Biochemist: The target is a DUF5329 domain-containing protein from Pseudomonadota.

Target sequence: MKRTLSTILFSLACGLSAAAPAPAPVRAEIDALLARLQASGCQFNRNGTWHSAADARNHLLRKLDYLEDKGKVQSTEQFIALAASGSSSSGKPYKVRCGAQVEAVDSAAWLGSELAAIRAGKRG

Starting nanobody, numbered sequentially like the target: EVQLVESGGGLVQPGRSLTLSCAASGFLSSIPFVGWYRQAPGKQRELVAAIALDFASYADSVKGRFTISRDNAKNSIYLQMNSLRPEDTALYYCAAQESNFSRRYWGQGTQVTVSS

The predicted pose of the binder on its target:
Amino acid sequence: MKRTLSTILFSLACGLSAAAPAPAPVRAEIDALLARLQASGCQFNRNGTWHSAADARNHLLRKLDYLEDKGKVQSTEQFIALAASGSSSSGKPYKVRCGAQVEAVDSAAWLGSELAAIRAGKRG
Amino acid sequence: EVQLVESGGGLVQPGRSLTLSCAASGFLSSIPFVGWYRQAPGKQRELVAAIALDFASYADSVKGRFTISRDNAKNSIYLQMNSLRPEDTALYYCAAQESNFSRRYWGQGTQVTVSS
Repeated sequence: MKRTLSTILFSLACGLSAAAPAPAPVRAEIDALLARLQASGCQFNRNGTWHSAADARNHLLRKLDYLEDKGKVQSTEQFIALAASGSSSSGKPYKVRCGAQVEAVDSAAWLGSELAAIRAGKRG
Repeated sequence: EVQLVESGGGLVQPGRSLTLSCAASGFLSSIPFVGWYRQAPGKQRELVAAIALDFASYADSVKGRFTISRDNAKNSIYLQMNSLRPEDTALYYCAAQESNFSRRYWGQGTQVTVSS
């Protein structure tokens, strides 16, 4: 009596997100956020270095391109969380400081406030 | 014309917890950016915690012990303060802004005293 052991190989399919631009409403919010960021005159800290608002905008645009190539921008909150919250290498949150106030606040909370203003129909 | 009313302050022993509440009234149906500040005797007012949408920010001195949260149904903001220390003794203020560039509205404050 020969017993045949059938080895069932289960292939694990890793579902990779296809490259996709952000949906048009999401891209519009991101563009508005980055315009407000650049106009703010605030400084932005990444990994211990303070950058101008213009440099921060350019950095976030490069992150946007990268994230869109990975299909990871399905909401504006997702963009903020993935691109603007903190260093993947150090785990340290990115910070913002503005004007005469010396308090630094996490960039994600600062951008979240701007996003809320955009969605409220802001009067600006 | 936003009015903010803090509550929940009091005298507590070190290591205990308190929950501060902030009720918003007036014309805002939602508060875009809200935070808790504190001022100890002889010190400047400092940011403790802030929240906008799903994103929170904490002062380093309270990170891991304090949690800010928002209940939109009650138009209220909370500060859960755990593992309280004597240096957390301060007058705590709720604050709100319509954006990062607008004026800040303040409550009148609620006193927290941590003492044995």

All structures and binding outcomes here are predictions, not measurements.

What happens with F55->Y in the binder's CDR2?

Structural biologist: F55 nestles among target E77, I80, A81, A108, A109 and G112. The replacement is computed to be strongly unfavorable, and the variant has no reliable binding pose. This largely nonpolar patch probably cannot accommodate the added hydroxyl.

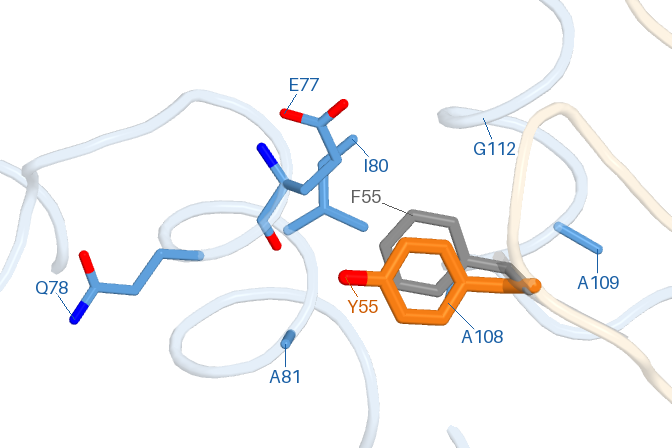
F55->Y overlaid on the earlier pose, with the old side chain gray, the new one orange, and target residues including I80, A81 and A108 blue. In every panel, a dashed line is a polar contact in that particular model; the discussion ignores those that don't recur across predictions.

Biochemist: And L53->G, in the same loop?

Structural biologist: L53 rests against G112, L115 and A116 on a target helix. Glycine is computed to be very unfavorable, leaving the binder's placement uncertain. Removing the side chain likely sacrifices a close hydrophobic fit.

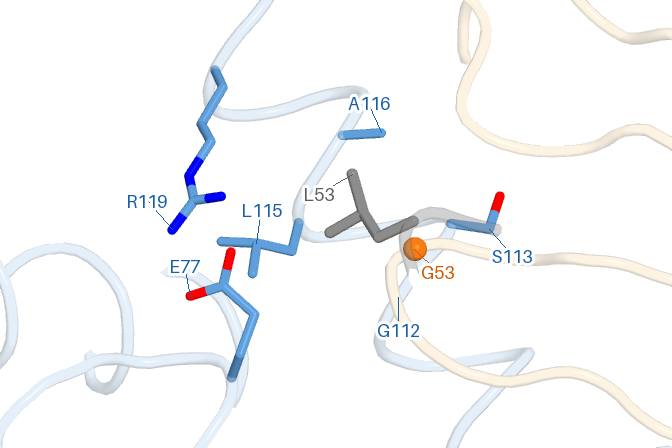
L53->G overlaid on the earlier pose, beside target G112, L115 and A116.

Biochemist: What about S57->L, also in CDR2?

Structural biologist: S57 sits against target D106 and hydrogen-bonds to its side chain and backbone. This variant is computed to be highly unfavorable, with no dependable pose. Leucine's side chain cannot make those bonds, which may be why.

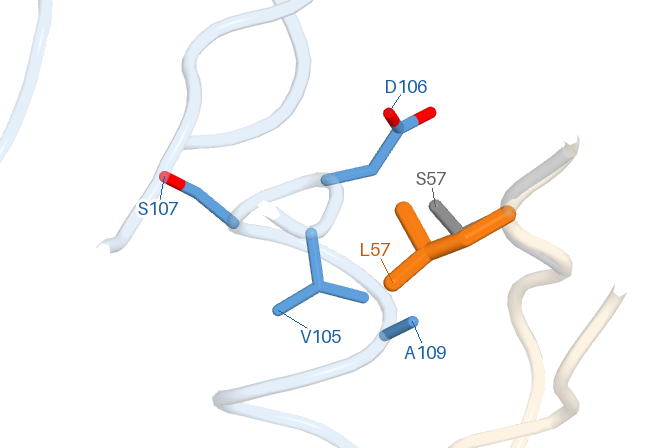
S57->L overlaid on the earlier pose, near target V105 and D106.

Biochemist: How does S99->H in CDR3 fare?

Structural biologist: S99 only grazes target S113. Histidine is computed to be strongly unfavorable, and no clear complex emerges. The ring may need more room than is available, though so faint a contact explains little.

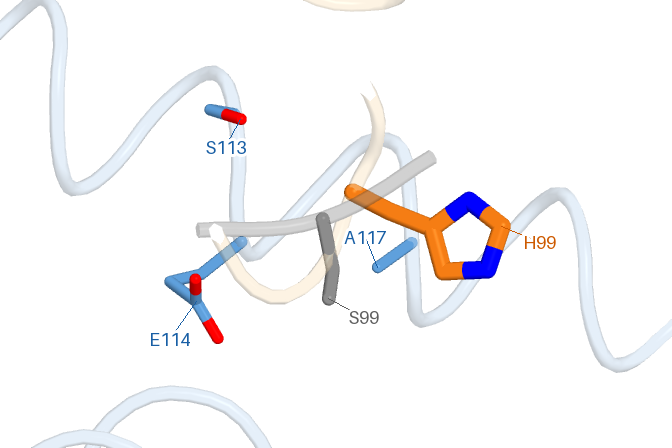
S99->H with target S113, E114 and A117.

Biochemist: What does A56->K do in CDR2?

Structural biologist: A56 brushes target D106 and A109. Lysine is computed to be favorable, so this variant becomes the running best. K56 touches the same residues just as lightly. Its positive charge might complement D106, but the contacts show no clear cause.

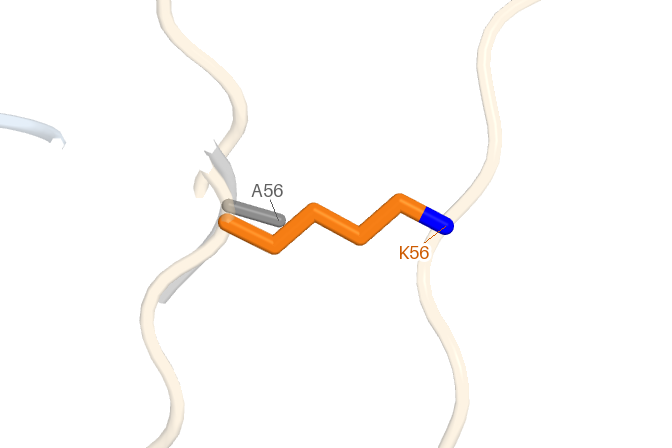
A56->K, with no target residue close enough to be drawn.

Biochemist: With K56 in place, what about S57->Y?

Structural biologist: S57 still hydrogen-bonds to target D106. Tyrosine is computed to be very unfavorable, and the binder cannot be placed reliably. It has a hydroxyl, but probably holds it too far out to substitute for serine's.

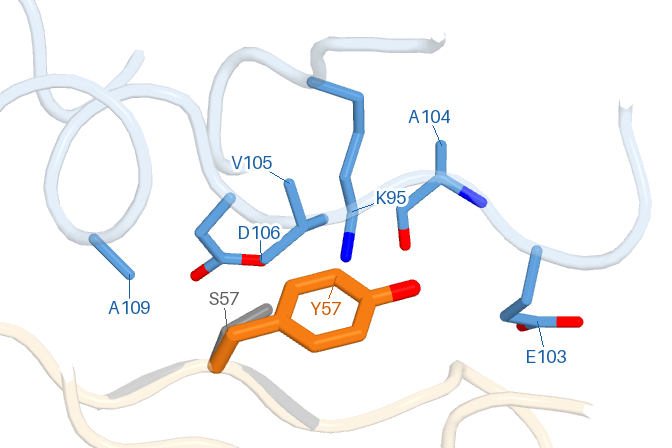
S57->Y overlaid on the earlier pose, near target K95, V105 and D106.

Biochemist: And L53->H?

Structural biologist: The leucine covers target G112, L115 and A116. Histidine there is computed to be highly unfavorable, without a trustworthy pose. A flat, polar ring seems a poor match for this nonpolar stretch of helix.

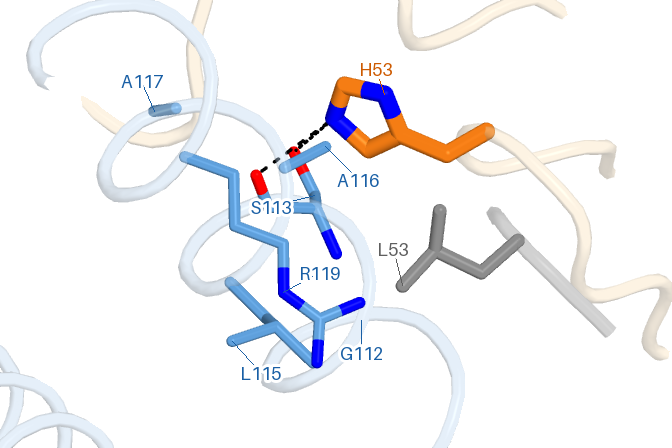
L53->H beside target G112, L115 and A116.

Biochemist: How does F55->Y behave on the running best?

Structural biologist: F55 lies in the same target patch, around I80, A81 and A108. The replacement is again computed to be strongly unfavorable, with the pose unresolved. The binder's neighboring K56 apparently does nothing to make the hydroxyl acceptable.

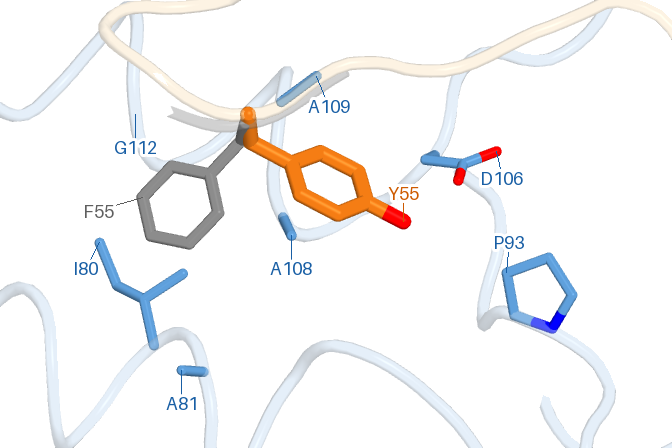
F55->Y overlaid on the earlier pose, among target I80, A81, A108 and A109.

Biochemist: What happens with I31->K in CDR1?

Structural biologist: I31 has no consistent contact with the target. This replacement is computed to be favorable and joins K56 in the running best. K31 makes no lasting contact either, so the interface does not explain the gain.

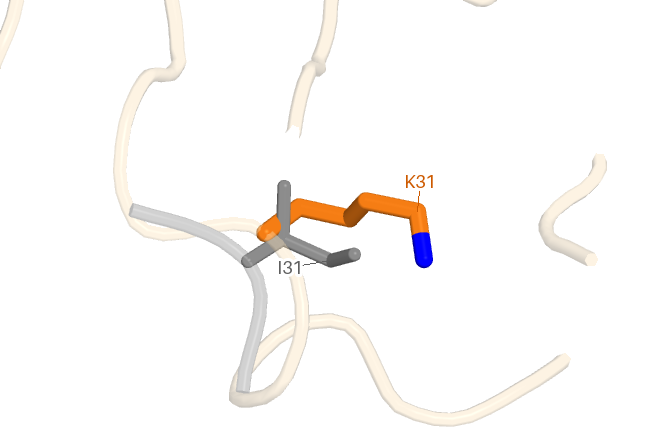
I31->K, with no target residue near enough to be shown.

Biochemist: And F101->H in CDR3?

Structural biologist: In the running best, F101 leans on target S40, C42, C98 and W110. Histidine is computed to be unfavorable. H101 merely skims target E114, and binder N100 loses its packing against that residue. The larger, more hydrophobic phenyl ring probably suits the surface around W110 better.

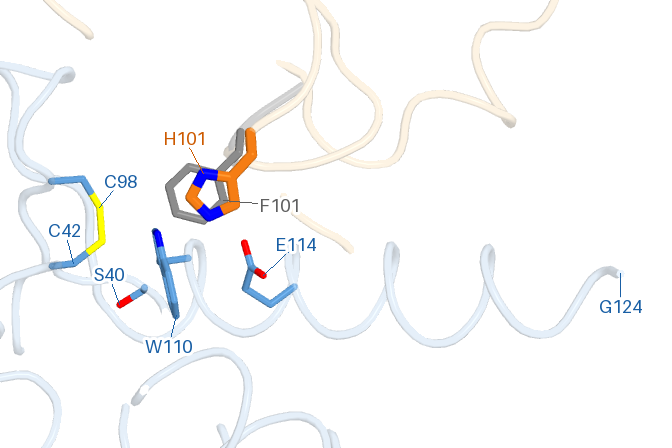
F101->H with target S40, C42, C98, W110 and E114.

Biochemist: What about F55->D?

Structural biologist: F55 contacts target E77 as well as the nonpolar group around I80. Aspartate is computed to be very unfavorable, and no convincing pose results. It removes the ring and would bring a negative charge near E77, both plausible costs.

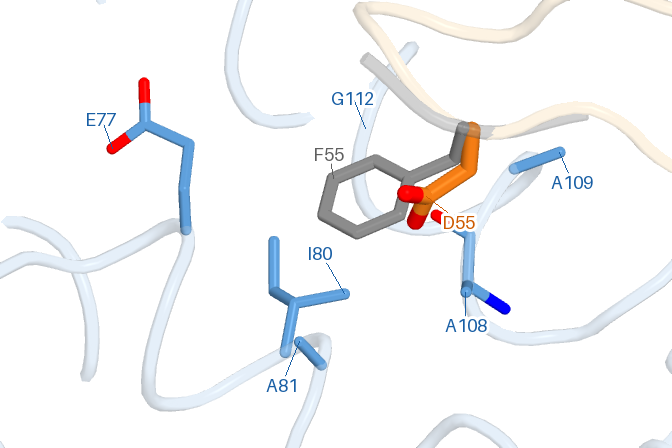
F55->D overlaid on the earlier pose, near target E77, I80 and A81.

Biochemist: How does R104->Y in CDR3 turn out?

Structural biologist: R104 has no regular partner on the target. Tyrosine is computed to be strongly unfavorable, leaving the binding arrangement uncertain. The contacts offer no explanation.

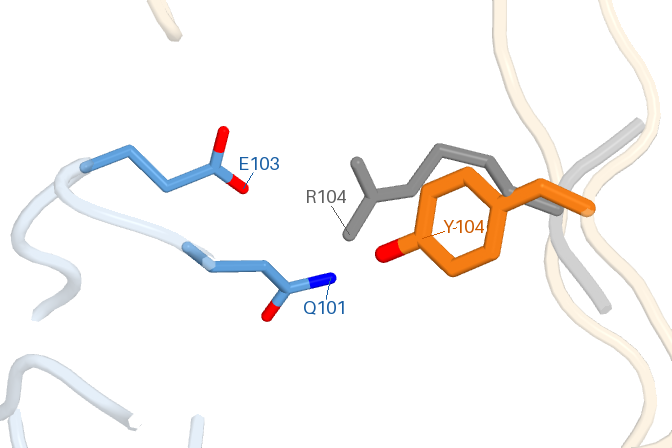
R104->Y overlaid on the earlier pose, with target Q101 and E103.

Biochemist: And L53->F?

Structural biologist: L53 meets the target helix at G112, L115 and A116. Phenylalanine is computed to be highly unfavorable, with no settled placement. Hydrophobicity alone seems insufficient, and leucine's size and branched shape probably matter too.

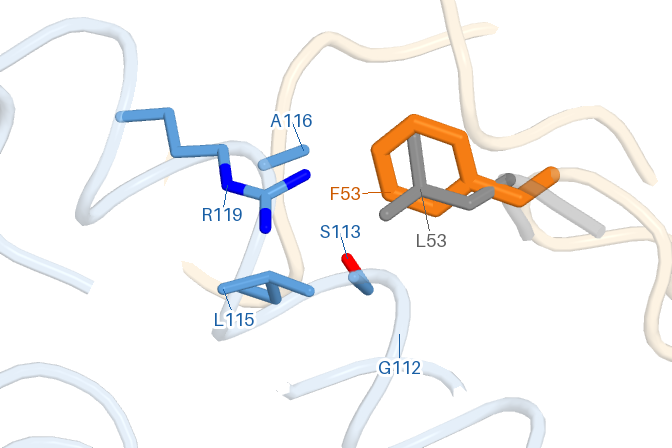
L53->F beside target G112, L115 and A116.

Biochemist: What does N100->R do in CDR3?

Structural biologist: N100 lies against target W110 and E114, hydrogen-bonding to E114 and to the W110 backbone. The variant is computed to be very unfavorable. R100 keeps only the packing against W110. Although its charge complements E114, arginine is probably too long to reproduce asparagine's hydrogen bonds.

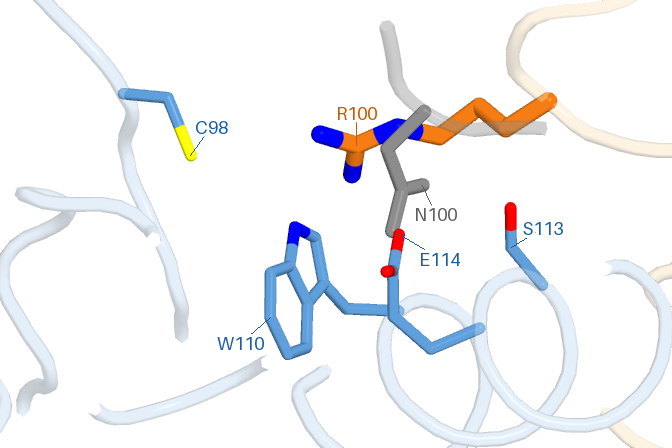
N100->R with target W110, S113 and E114.

Biochemist: What does L53->G give now that the binder carries K31 and K56?

Structural biologist: L53 still touches target G112, L115 and A116. Once more, glycine is computed to be strongly unfavorable. G53 holds no stable contact, consistent with a loss of hydrophobic packing. Binder framework residue K63 is no longer near the like-charged target K95, but any relief evidently falls short.

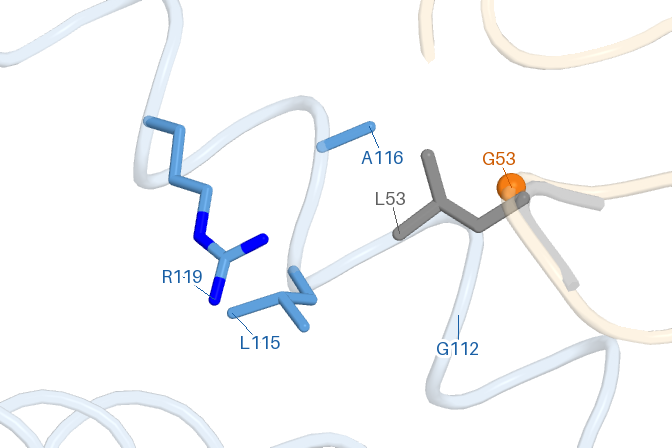
L53->G with target G112, L115, A116 and R119.

Biochemist: And R104->T?

Structural biologist: The arginine makes no persistent target contact. Threonine is computed to be highly unfavorable, with no credible pose. Since both a small and an aromatic replacement fare badly, arginine may support the loop's shape or the binder's charge balance, but that is conjecture.

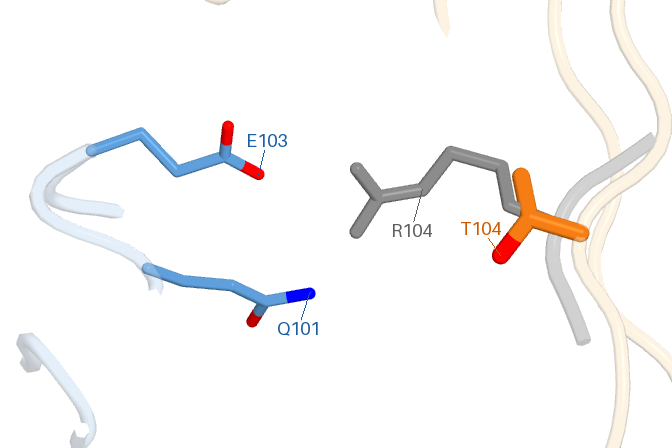
R104->T overlaid on the earlier pose, with target Q101 and E103.

Biochemist: What about L28->T in CDR1?

Structural biologist: L28 does not consistently reach the target. Threonine is computed to be favorable and enters the running best. T28 now rests on target A120, binder S29 meets target A116, and binder F101 gains contact with target E114. Meanwhile, binder P32 leaves A116, and binder D54 is no longer close to the similarly charged target E77. The benefit may come from this resettling as much as from threonine itself.

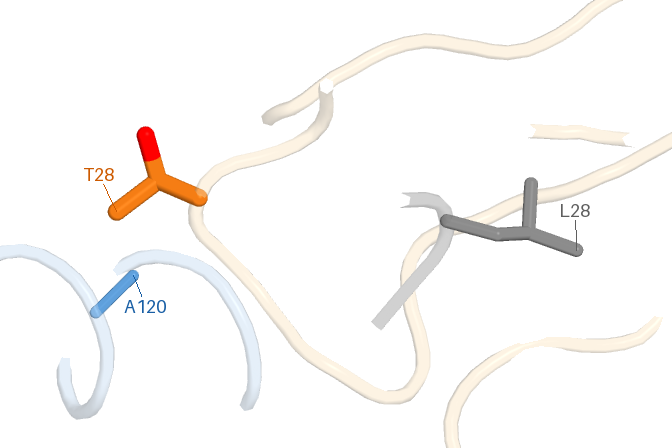
L28->T near target A120, with the old binder overlaid on the new pose.

Biochemist: How does F33->Y fare in that loop?

Structural biologist: F33 lies against target S113. Tyrosine is computed to be roughly neutral, so the running best keeps phenylalanine. Y33 preserves the contact, and binder framework residue Y37 gains one with target E103. There seems to be room for the hydroxyl, but no clear reward.

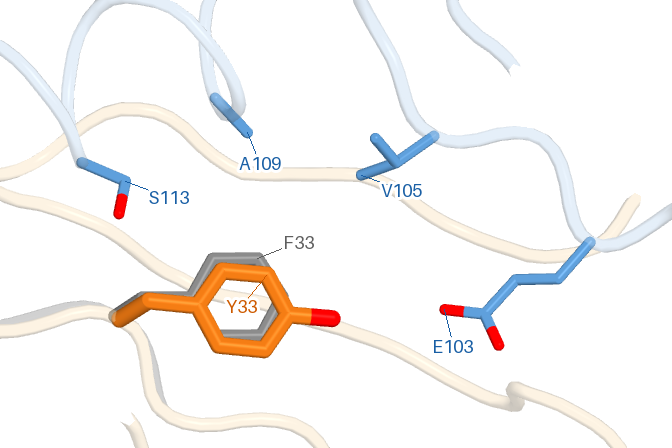
F33->Y with target E103, V105, A109 and S113.

Biochemist: And L53->Y?

Structural biologist: L53 remains against target G112, L115 and A116. This replacement is computed to be very unfavorable, and the pose is poorly defined. Like the other rings placed here, tyrosine probably cannot match leucine's fit.

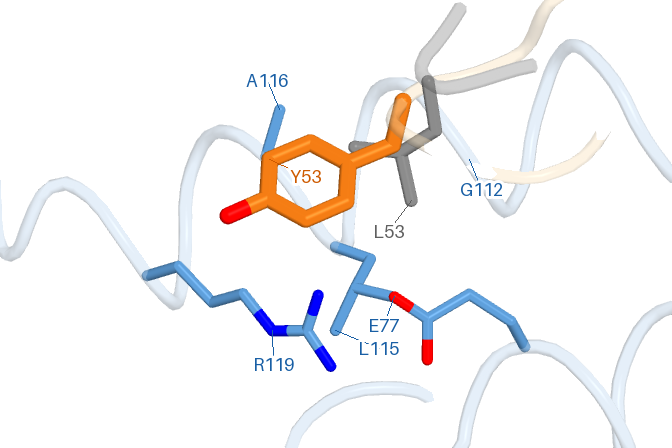
L53->Y beside target E77, G112, L115 and A116.

Biochemist: Which design comes out best overall?

Structural biologist: The one carrying L28->T/I31->K/A56->K. It is computed to be far more favorable than the start, and its interface is predicted with confidence.

Its sequence is: EVQLVESGGGLVQPGRSLTLSCAASGFTSSKPFVGWYRQAPGKQRELVAAIALDFKSYADSVKGRFTISRDNAKNSIYLQMNSLRPEDTALYYCAAQESNFSRRYWGQGTQVTVSS

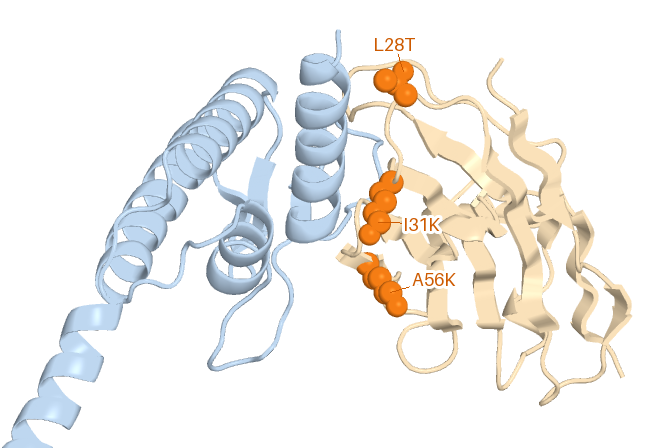
The whole final complex, with the target pale blue, the binder pale orange and the side chains of L28->T/I31->K/A56->K as orange spheres.

Biochemist: What does this target want from a binder?

Structural biologist: The predictions favor a closely fitted CDR2: leucine at 53 against target G112, L115 and A116, phenylalanine at 55 in the patch around target I80, A81 and A108, and a small serine at 57 to hydrogen-bond with target D106. In CDR3, they favor asparagine at 100, bonding to target S113, E114 and the W110 backbone, and phenylalanine at 101 against target R36, S40, W110 and E114.

Around that core, they prefer binder T28, K31 and K56, and accept either phenylalanine or tyrosine at 33. They argue against glycine or rings at 53, a hydroxyl or negative charge at 55, bulk at 57, arginine at 100, and histidine at 99 or 101. They also favor keeping binder R104, so a residue without a steady target contact is not necessarily free to change.